# Nanobody substitutions against Enhancer of rudimentary homolog

The target is Enhancer of rudimentary homolog, from Mesangiospermae.

Target sequence: MAGRHTIILMQPSQNRASRTFMDYNSINHALDGICGLYERKIRDINPMVPNITYDISDLYNFIDGLADISALVFDHSIQAFLPYDRQWIKQKLFQHLKKLSQR

Starting nanobody: QVQLVESGGGLVQPGGSLRLSCAASGFTISDYYMTWVRQAPGKGPEWIADISPLLVILRDDSTKGRFTISRDNAKNTLYLQMTSLKPEDTALYYCTAARSRFRGSDDDPEYRGPGTQVTVSS

This is the structural model for those sequences.
């Protein structure tokens, strides 16, 4: 078992009908998914720019702009999902980016 | 045969500029997350920036505004433009290629070049 099953719960706008979820095999895949959502958004806004640059503060602003976001991460020791909030997600993105050189 | 080969390193004075290249063969970089990493003597590897198919993230504020990652898909080559170089930028610089930014599986291939040395000294 390589990773911890992770579900991202998201409400992009103030409209509660915008609520959705995304299901991933691991925390790392979930982080890829969150980055991918932002990257798709900025590509859609800037279709004529060949290379778009963003940094972690831009990603934080995107996450902070969501009406709600949280994660459910499976814990093998208790055989259940544990809830984590927006701040935890932001910290995981920061920690993972700092650790990318370790791969 | 998949290969990444870095070039453009060398000895440069503080305040100088270098452009590093990472040429790929055996695969098409446009589908990969391409990353620049550096490793100074006695230190662990340090992520500089990556670029998704059309996007880039800068890792560290200390190189933000001085280092720019880019790629030329037609030449299958990744670049790192470095300006205002400092002695603390002295390191082996290498590129990697992966199918995801945050590795989630051991079966995802990751390719790494041997690196090019950058030495900033008066």
């Amino acid at each position: 078992m390589a990773g911890r099953h992770t579900i991202i719960l998201m409400q992009p706008s103030q409209n509660r009908a915008s609520r959705t979820f995304m299901d991933y095999n691991s925390i790392n895949h979930a982080l890829d998914g969150i980055c991918g959502l932002y990257e798709r958004k900025i590509r859609d806004i800037n279709p004529m720019v060949p290379n778009i640059t963003y940094d972690i503060s831009d990603l934080y602003n995107f996450i902070d702009g969501l009406a709600d976001i949280s994660a459910l991460v499976f814990d093998h020791s208790i055989q259940a999902f544990l809830p984590y909030d927006r701040q935890w997600i932001k910290q995981k993105l920061f920690q993972h980016l700092k650790k990318l050189s370790q791969r | 045969q998949v290969q990444l080969v870095e070039s453009g390193g060398g000895l440069v004075q503080p305040g100088g500029s270098l452009r590093l290249s990472c040429a790929a063969s055996g695969f098409t970089i446009s589908d990969y997350y391409m990353t620049w990493v550096r490793q100074a003597p006695g230190k662990g590897p340090e992520w500089i920036a990556d670029i998704s198919p059309l996007l880039v993230i800068l890792r560290d504020d200390s190189t933000k505004g001085r280092f720019t990652i880019s790629r030329d898909n037609a030449k299958n080559t990744l670049y790192l433009q470095m300006t205002s170089l400092k002695p603390e930028d002295t390191a082996l610089y290498y590129c990697t290629a992966a199918r995801s930014r945050f590795r989630g599986s051991d079966d995802d291939p990751e390719y790494r070049g041997p690196g090019t040395q950058v030495t900033v000294s008066s």

Every structure and binding effect here is a computational prediction, with no experimental measurement behind it.

## CDR2 and CDR3 at the target surface

Problem: Binder Val56 (numbered sequentially along the chain), in CDR2, only grazes target Ile52 and Tyr54. What does isoleucine in place of Val56 do?

Solution: The predicted effect is strongly positive, and this mutant becomes the incumbent, the design to build on and beat. Isoleucine rests against target Glu39 and Tyr54, while binder Arg59 gains a salt bridge to target Asp55 and a backbone hydrogen bond to target Ile56. The extra carbon probably fills a gap and helps seat CDR2.

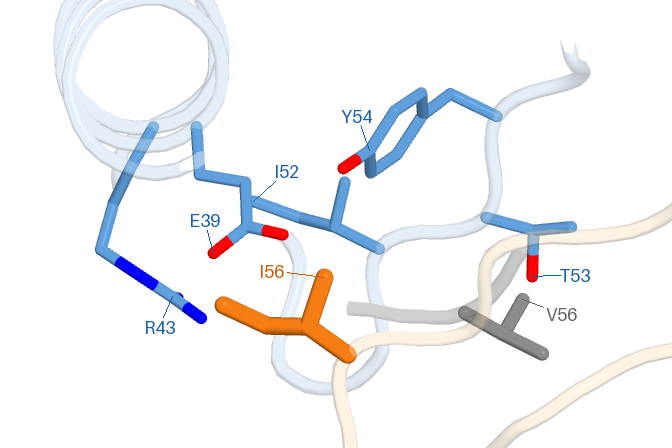
Isoleucine (orange) in place of binder Val56 (gray), with target Glu39, Ile52 and Tyr54 among the blue residues. The close-ups each come from a single predicted structure, whose polar contacts are dashed; only those that persist from model to model count as bonds in the text.

Problem: Binder Asp50 and Asp106 hardly reach target Leu97 and Met1, respectively. What about isoleucine in place of Asp50 with phenylalanine in place of Asp106?

Solution: The pair has a large negative predicted effect. No reliable bound arrangement emerges, so contacts cannot explain the loss or assign it to either substitution.

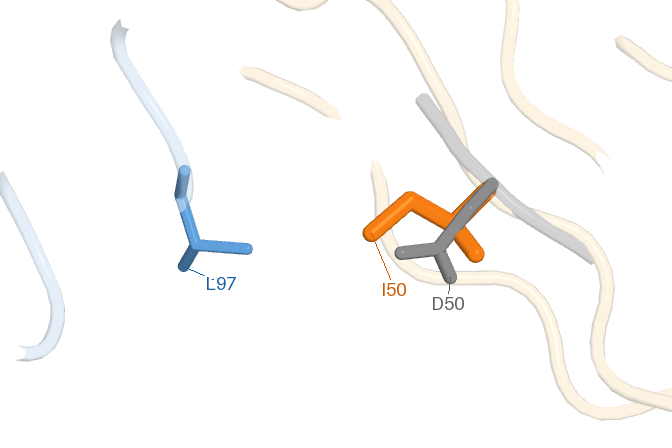
Isoleucine in place of binder Asp50, overlaid on the earlier pose beside target Leu97.

## CDR3 and the target helices

Problem: Binder Ser105 brushes target His29. Does glutamine in place of Ser105 matter?

Solution: The predicted effect is neutral, and the incumbent stays. Glutamine meets target Gly3, a contact that seems to add little.

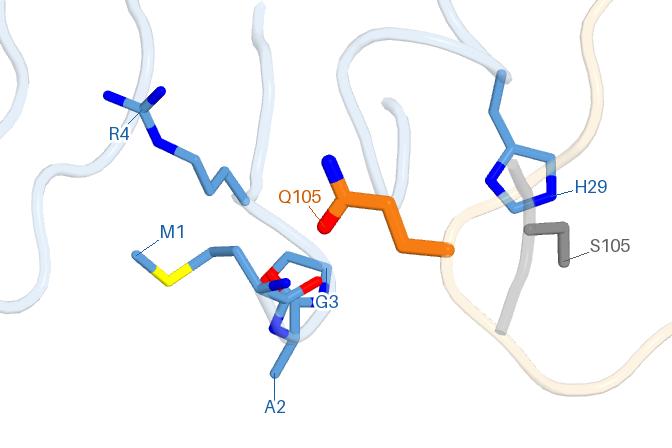
Glutamine in place of binder Ser105, with target Gly3 and His29.

Problem: Binder Phe102 nestles among target Asn28, Leu31, Asp32, Cys35, Leu93, His96 and Leu97. What follows from serine in place of Phe102?

Solution: The prediction is strongly negative. The backbone hydrogen bond to target Asp32 survives, but the packing vanishes, suggesting that the ring anchors CDR3 between the helices.

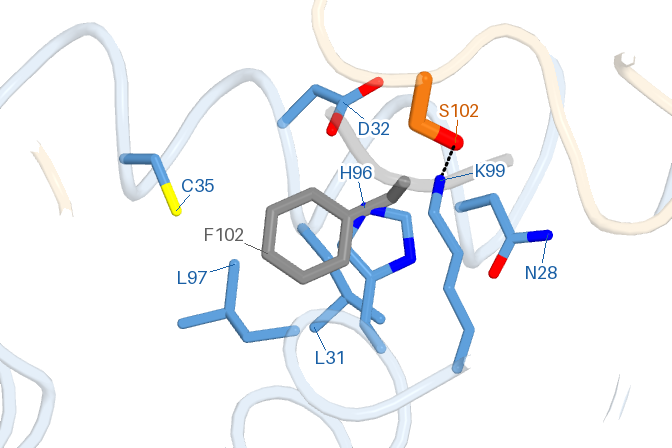
Serine in place of binder Phe102, with target Leu31, Asp32 and Leu97.

Problem: Take the same helix-bound ring and the serine near target His29. How does the binder fare with tyrosine in place of Phe102 and glutamine in place of Ser105?

Solution: Together they have a strongly negative predicted effect. Tyrosine keeps some packing but loses target Asn28, Leu31 and Leu93, while glutamine only skims Asn28. The hydroxyl may suit this largely nonpolar site poorly, though a double mutant cannot establish that.

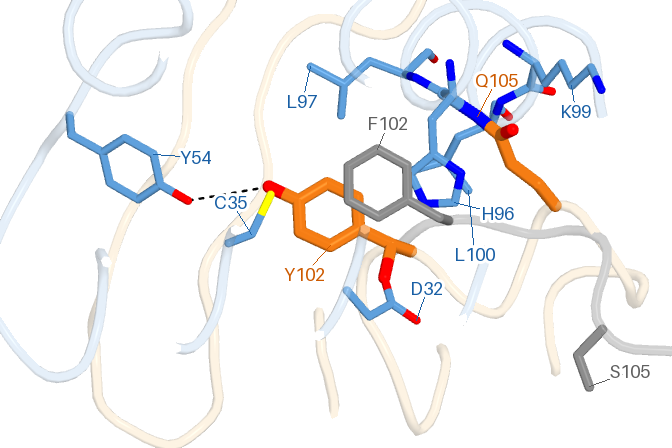
Tyrosine in place of binder Phe102 and glutamine in place of Ser105, with target Asp32, His96 and Leu97.

Problem: Binder Gly104 makes faint contact with target Asn28. What happens with valine in place of Gly104?

Solution: The prediction is essentially unchanged, so glycine stays. Valine leans on target Asn28 and His29, showing that added contact need not bring a predicted benefit.

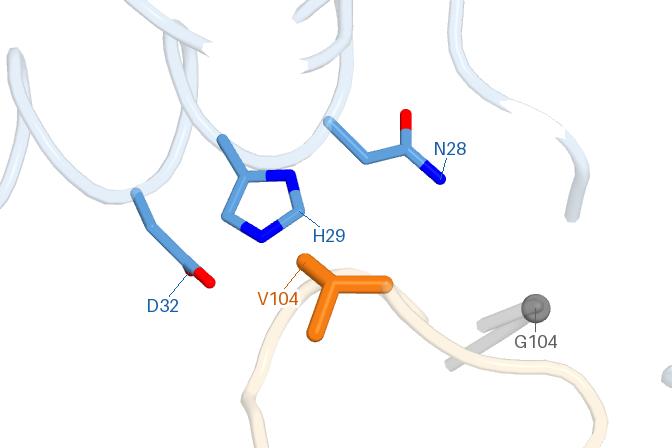
Valine in place of binder Gly104, with the old binder overlaid on the new pose near target Asn28 and His29.

## Along the target strand and between the helices

Problem: Binder Ile57 lies against target Thr53 and pairs its backbone with target Ile52 and Tyr54. What would asparagine in place of Ile57 do?

Solution: A large negative effect is predicted. The pairing persists and asparagine adds a hydrogen bond to target Thr53, so the contacts do not explain it. Asparagine's low preference for strands might contribute.

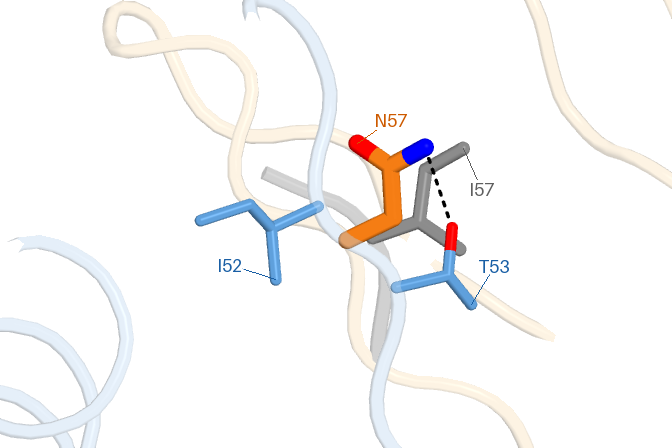
Asparagine in place of binder Ile57, with target Ile52 and Thr53.

Problem: Binder Phe102 spans the helices from target Cys35 to Leu93. What comes of isoleucine in place of Phe102?

Solution: The predicted effect is strongly negative. Isoleucine retains several neighbors but reaches neither of those two, and some CDR2 contacts disappear. Hydrophobicity alone apparently cannot replace the ring's length and flat shape.

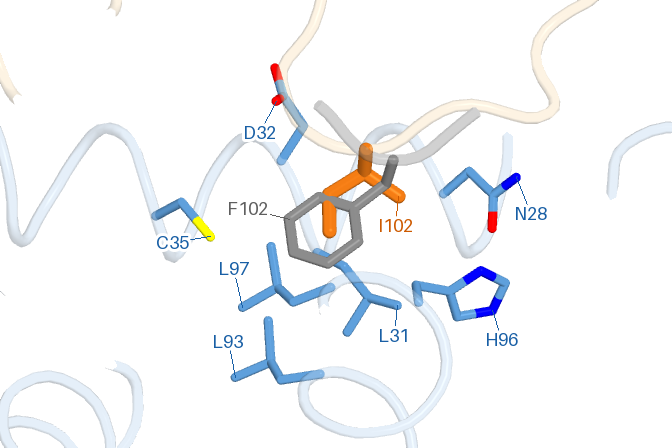
Isoleucine in place of binder Phe102, with target Leu31, Cys35 and Leu93.

Problem: That binder ring also touches target Leu31 and Leu97. What about tyrosine in place of Phe102 on its own?

Solution: Alone, it is strongly negative in the prediction. The mutant cannot be placed reliably on the target, so the reason is uncertain, but the site may lack room or a polar partner for the hydroxyl.

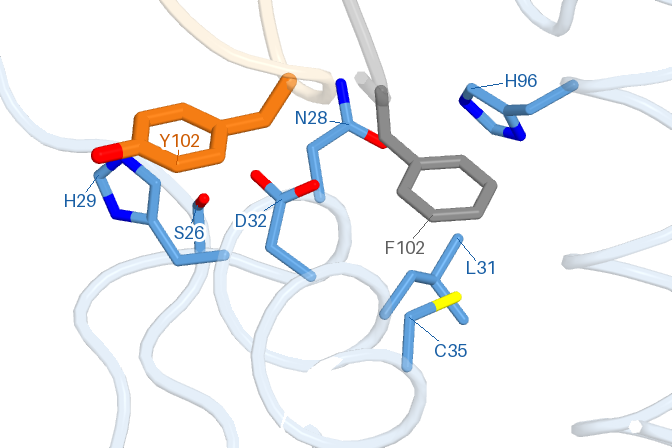
Tyrosine in place of binder Phe102, overlaid on the earlier pose with target Leu31, Asp32 and Cys35.

Problem: Binder Ile56 sits against target Glu39 and Tyr54. How does tryptophan in place of Ile56 compare?

Solution: The predicted effect is negative. Tryptophan keeps both contacts and adds target Ile42, Arg43 and Ile52. Since isoleucine beats both valine and tryptophan, fit probably matters more here than bulk.

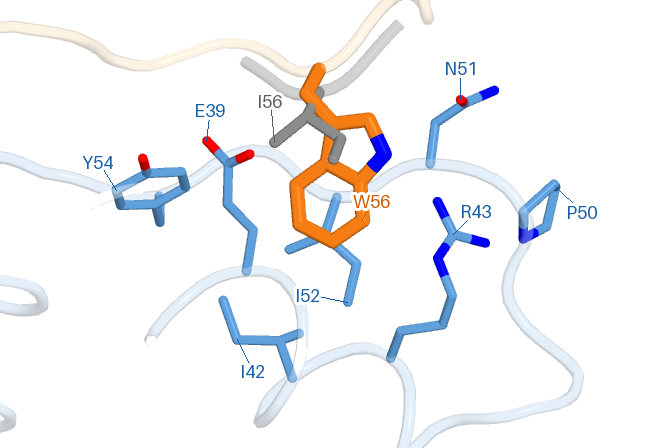
Tryptophan in place of binder Ile56, with target Glu39, Ile42, Arg43 and Tyr54.

Problem: Binder Leu58 is tucked against target Tyr54, Asp55, Ile56 and Leu97. What does phenylalanine in place of Leu58 change?

Solution: This mutant has a large negative predicted effect. The ring touches the same residues, but binder Arg59 loses its salt bridge to target Asp55, and binder Trp47 loses target Ile56. The larger side chain may push its neighbors out of position.

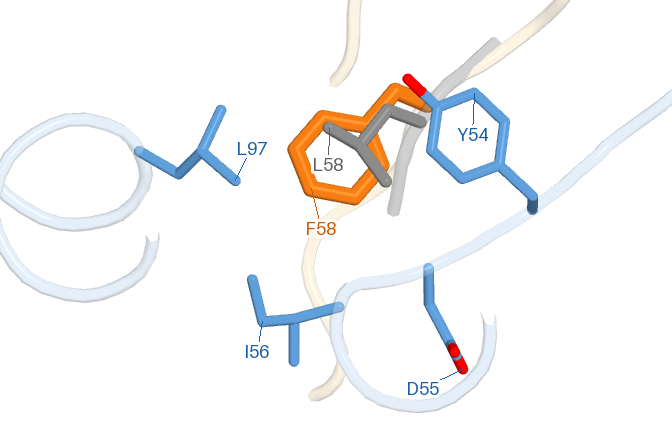
Phenylalanine in place of binder Leu58, with target Tyr54, Asp55, Ile56 and Leu97.

Problem: Binder Leu54 lightly touches target Arg43, and binder Ile57 runs along the target strand at Thr53. What of glutamate in place of Leu54 with serine in place of Ile57?

Solution: The predicted effect is positive, and both substitutions enter the incumbent. Serine keeps the backbone pairing and the Thr53 contact, while glutamate just reaches target Arg43 and Pro50. An acid near arginine may be favorable, but neither substitution can be credited separately.

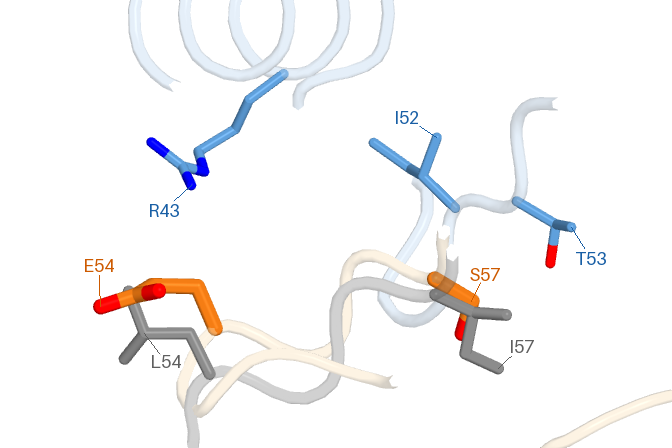
Glutamate in place of binder Leu54 and serine in place of Ile57, with target Arg43, Ile52 and Thr53.

Problem: In CDR3, binder Arg103 contacts target Asn28 and His29 and forms a salt bridge with Asp32. What results from glycine in place of Arg103?

Solution: A positive effect is predicted, making this the new incumbent. The salt bridge is gone, but glycine's backbone bonds to target Asp32, and that of binder Gly104 to target His29. Binder Phe102 trades target Cys35 for Leu100. Glycine's flexibility may let the loop settle against the helix.

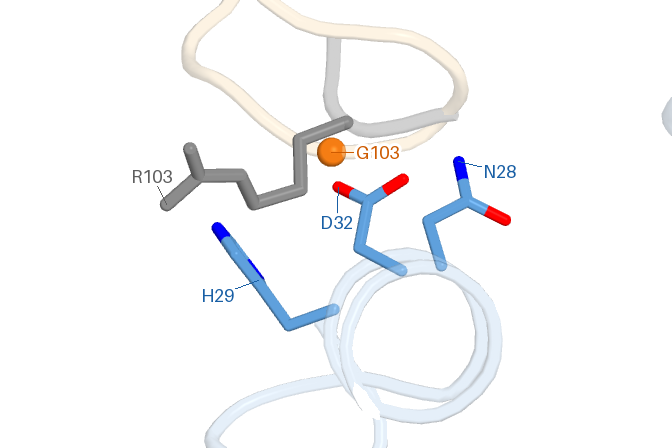
Glycine in place of binder Arg103, with target Asn28, His29 and Asp32.

## The paired backbone of CDR2

Problem: Binder Leu55 touches target Asn51 and pairs with the Ile52 backbone, while binder Ser57 lies against target Thr53. What about glutamine in place of Leu55 with phenylalanine in place of Ser57?

Solution: The combined prediction is strongly negative. Glutamine loses the backbone bond, while phenylalanine keeps its pairing and adds target Asn51. The paired stretch may fray at one end, with either substitution responsible.

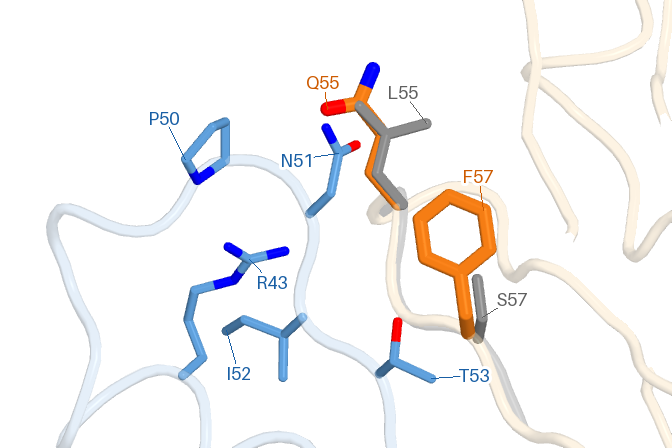
Glutamine in place of binder Leu55 and phenylalanine in place of Ser57, with target Asn51, Ile52 and Thr53.

Problem: Binder Arg59 touches target Thr53, bonds to the backbones of target Tyr54 and Ile56, and forms a salt bridge with Asp55. How does lysine in place of Arg59 fare?

Solution: It comes out neutral in the prediction, and arginine stays. Lysine keeps only the target Thr53 and Tyr54 interactions, but binder Arg101 gains a hydrogen bond to that tyrosine, perhaps offsetting the losses.

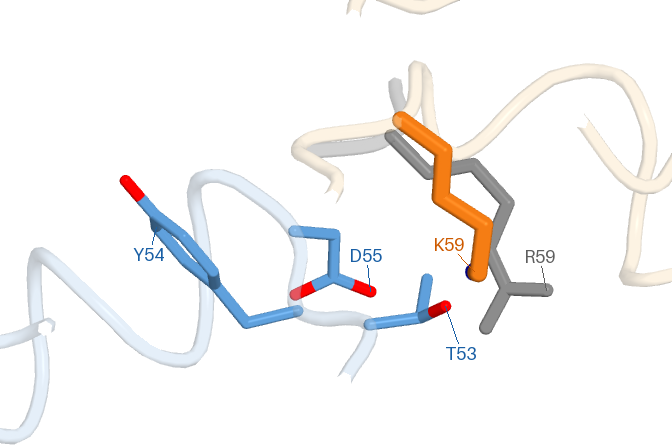
Lysine in place of binder Arg59, with target Thr53, Tyr54 and Asp55.

Problem: Binder Ser57 pairs with target Ile52 and Tyr54 beside Thr53. What does leucine in place of Ser57 do?

Solution: The predicted effect is strongly negative. Leucine makes the same contacts, although binder Leu55 loses target Asn51 and CDR3 contacts rearrange. No clear cause emerges, and size alone is doubtful because earlier incumbents carry isoleucine here.

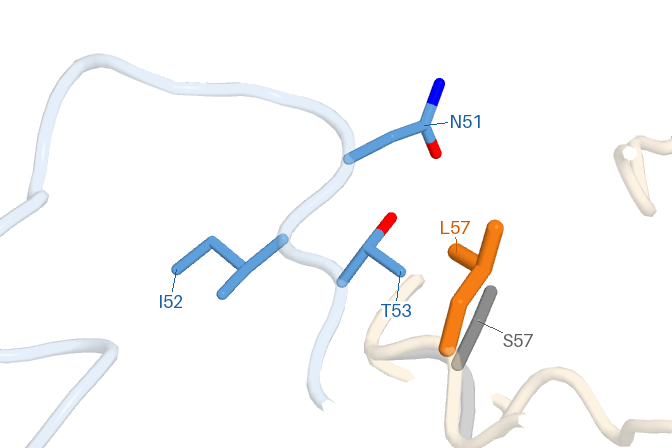
Leucine in place of binder Ser57, with target Asn51, Ile52 and Thr53.

## Both loops and the neighboring framework

Problem: Binder Arg101 forms a salt bridge with target Glu39, and binder Phe102 sits between the helices. What follows from tyrosine in place of Arg101 with asparagine in place of Phe102?

Solution: A large negative effect is predicted. Tyrosine lies against target Asp32, Cys35 and Leu97, and asparagine holds only target His96. The binder shifts, losing framework contacts with target Ser101. Losing the phenylalanine probably contributes, given the other mutants there, but the cost of replacing arginine is not isolated.

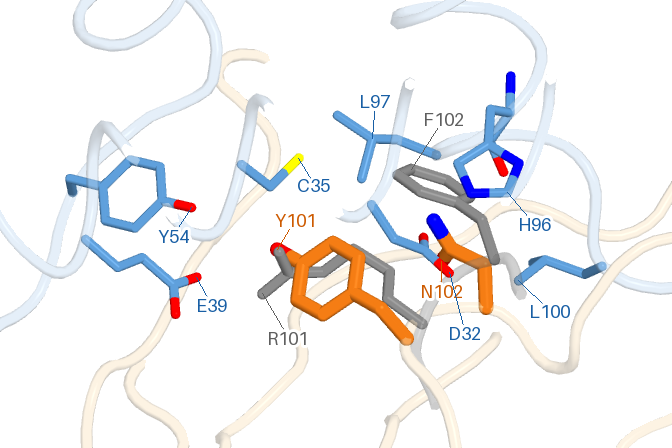
Tyrosine in place of binder Arg101 and asparagine in place of Phe102, with target Asp32, Glu39 and His96.

Problem: Binder Asp106 has no consistent partner on the target. Does glycine in place of Asp106 matter?

Solution: The predicted effect is neutral, leaving the incumbent as it is. Glycine finds no lasting contact either, so this position probably lies outside the interface.

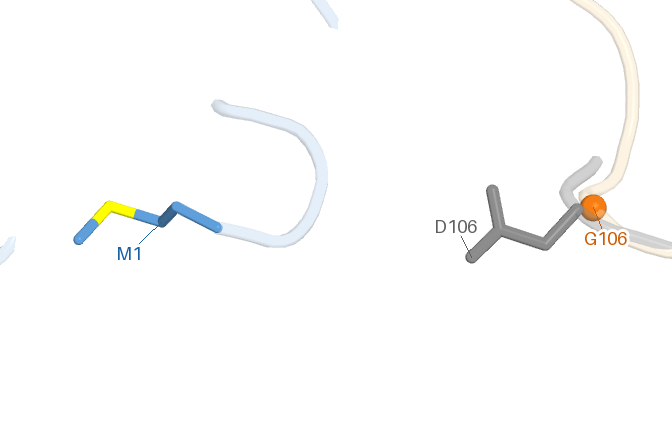
Glycine in place of binder Asp106, with target Met1.

Problem: Binder Leu58 still contacts target Tyr54, Asp55, Ile56 and Leu97. What happens with tyrosine in place of Leu58?

Solution: The prediction is strongly negative. Those contacts remain, but binder Val37 and Pro45 lose target Ser101. As with phenylalanine, a ring here seems to disturb how the rest of the binder sits.

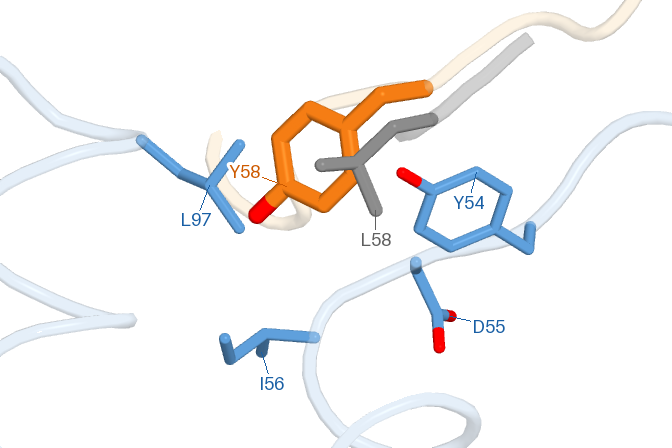
Tyrosine in place of binder Leu58, with target Tyr54, Asp55, Ile56 and Leu97.

## What this target wants from a binder

The best design carries glutamate in place of Leu54, isoleucine in place of Val56, serine in place of Ile57 and glycine in place of Arg103. Relative to the start, the predicted effect is strongly positive, and the interface is modelled with confidence.

Final nanobody: QVQLVESGGGLVQPGGSLRLSCAASGFTISDYYMTWVRQAPGKGPEWIADISPELISLRDDSTKGRFTISRDNAKNTLYLQMTSLKPEDTALYYCTAARSRFGGSDDDPEYRGPGTQVTVSS

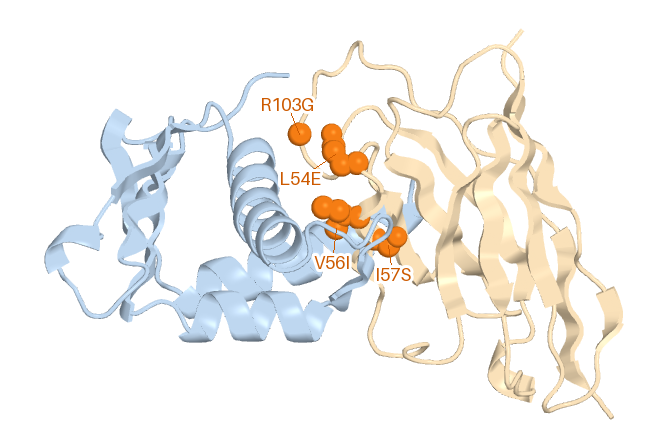
The final complex, with the target pale blue, the binder pale orange and side chains that differ from the start as orange spheres.

In the binder's CDR3, the predictions favor Phe102 between the target helices, followed by a flexible Gly103. In CDR2, they favor a backbone paired with the target strand and medium-sized aliphatic side chains at binder positions 56 and 58. Binder Glu54 and Ser57 are favored as a pair. Supporting contacts include binder Arg101 with target Glu39, and framework Trp47 with target Ile56, Leu97 and Leu100.

On the binder, the predictions argue against serine, isoleucine or tyrosine at 102, aromatic rings at 56 or 58, and asparagine or leucine at 57. The single substitutions at 59 and 104 to 106 make little difference. Overall, they favor side chains that fit without disturbing their neighbors over those that simply touch more of the target.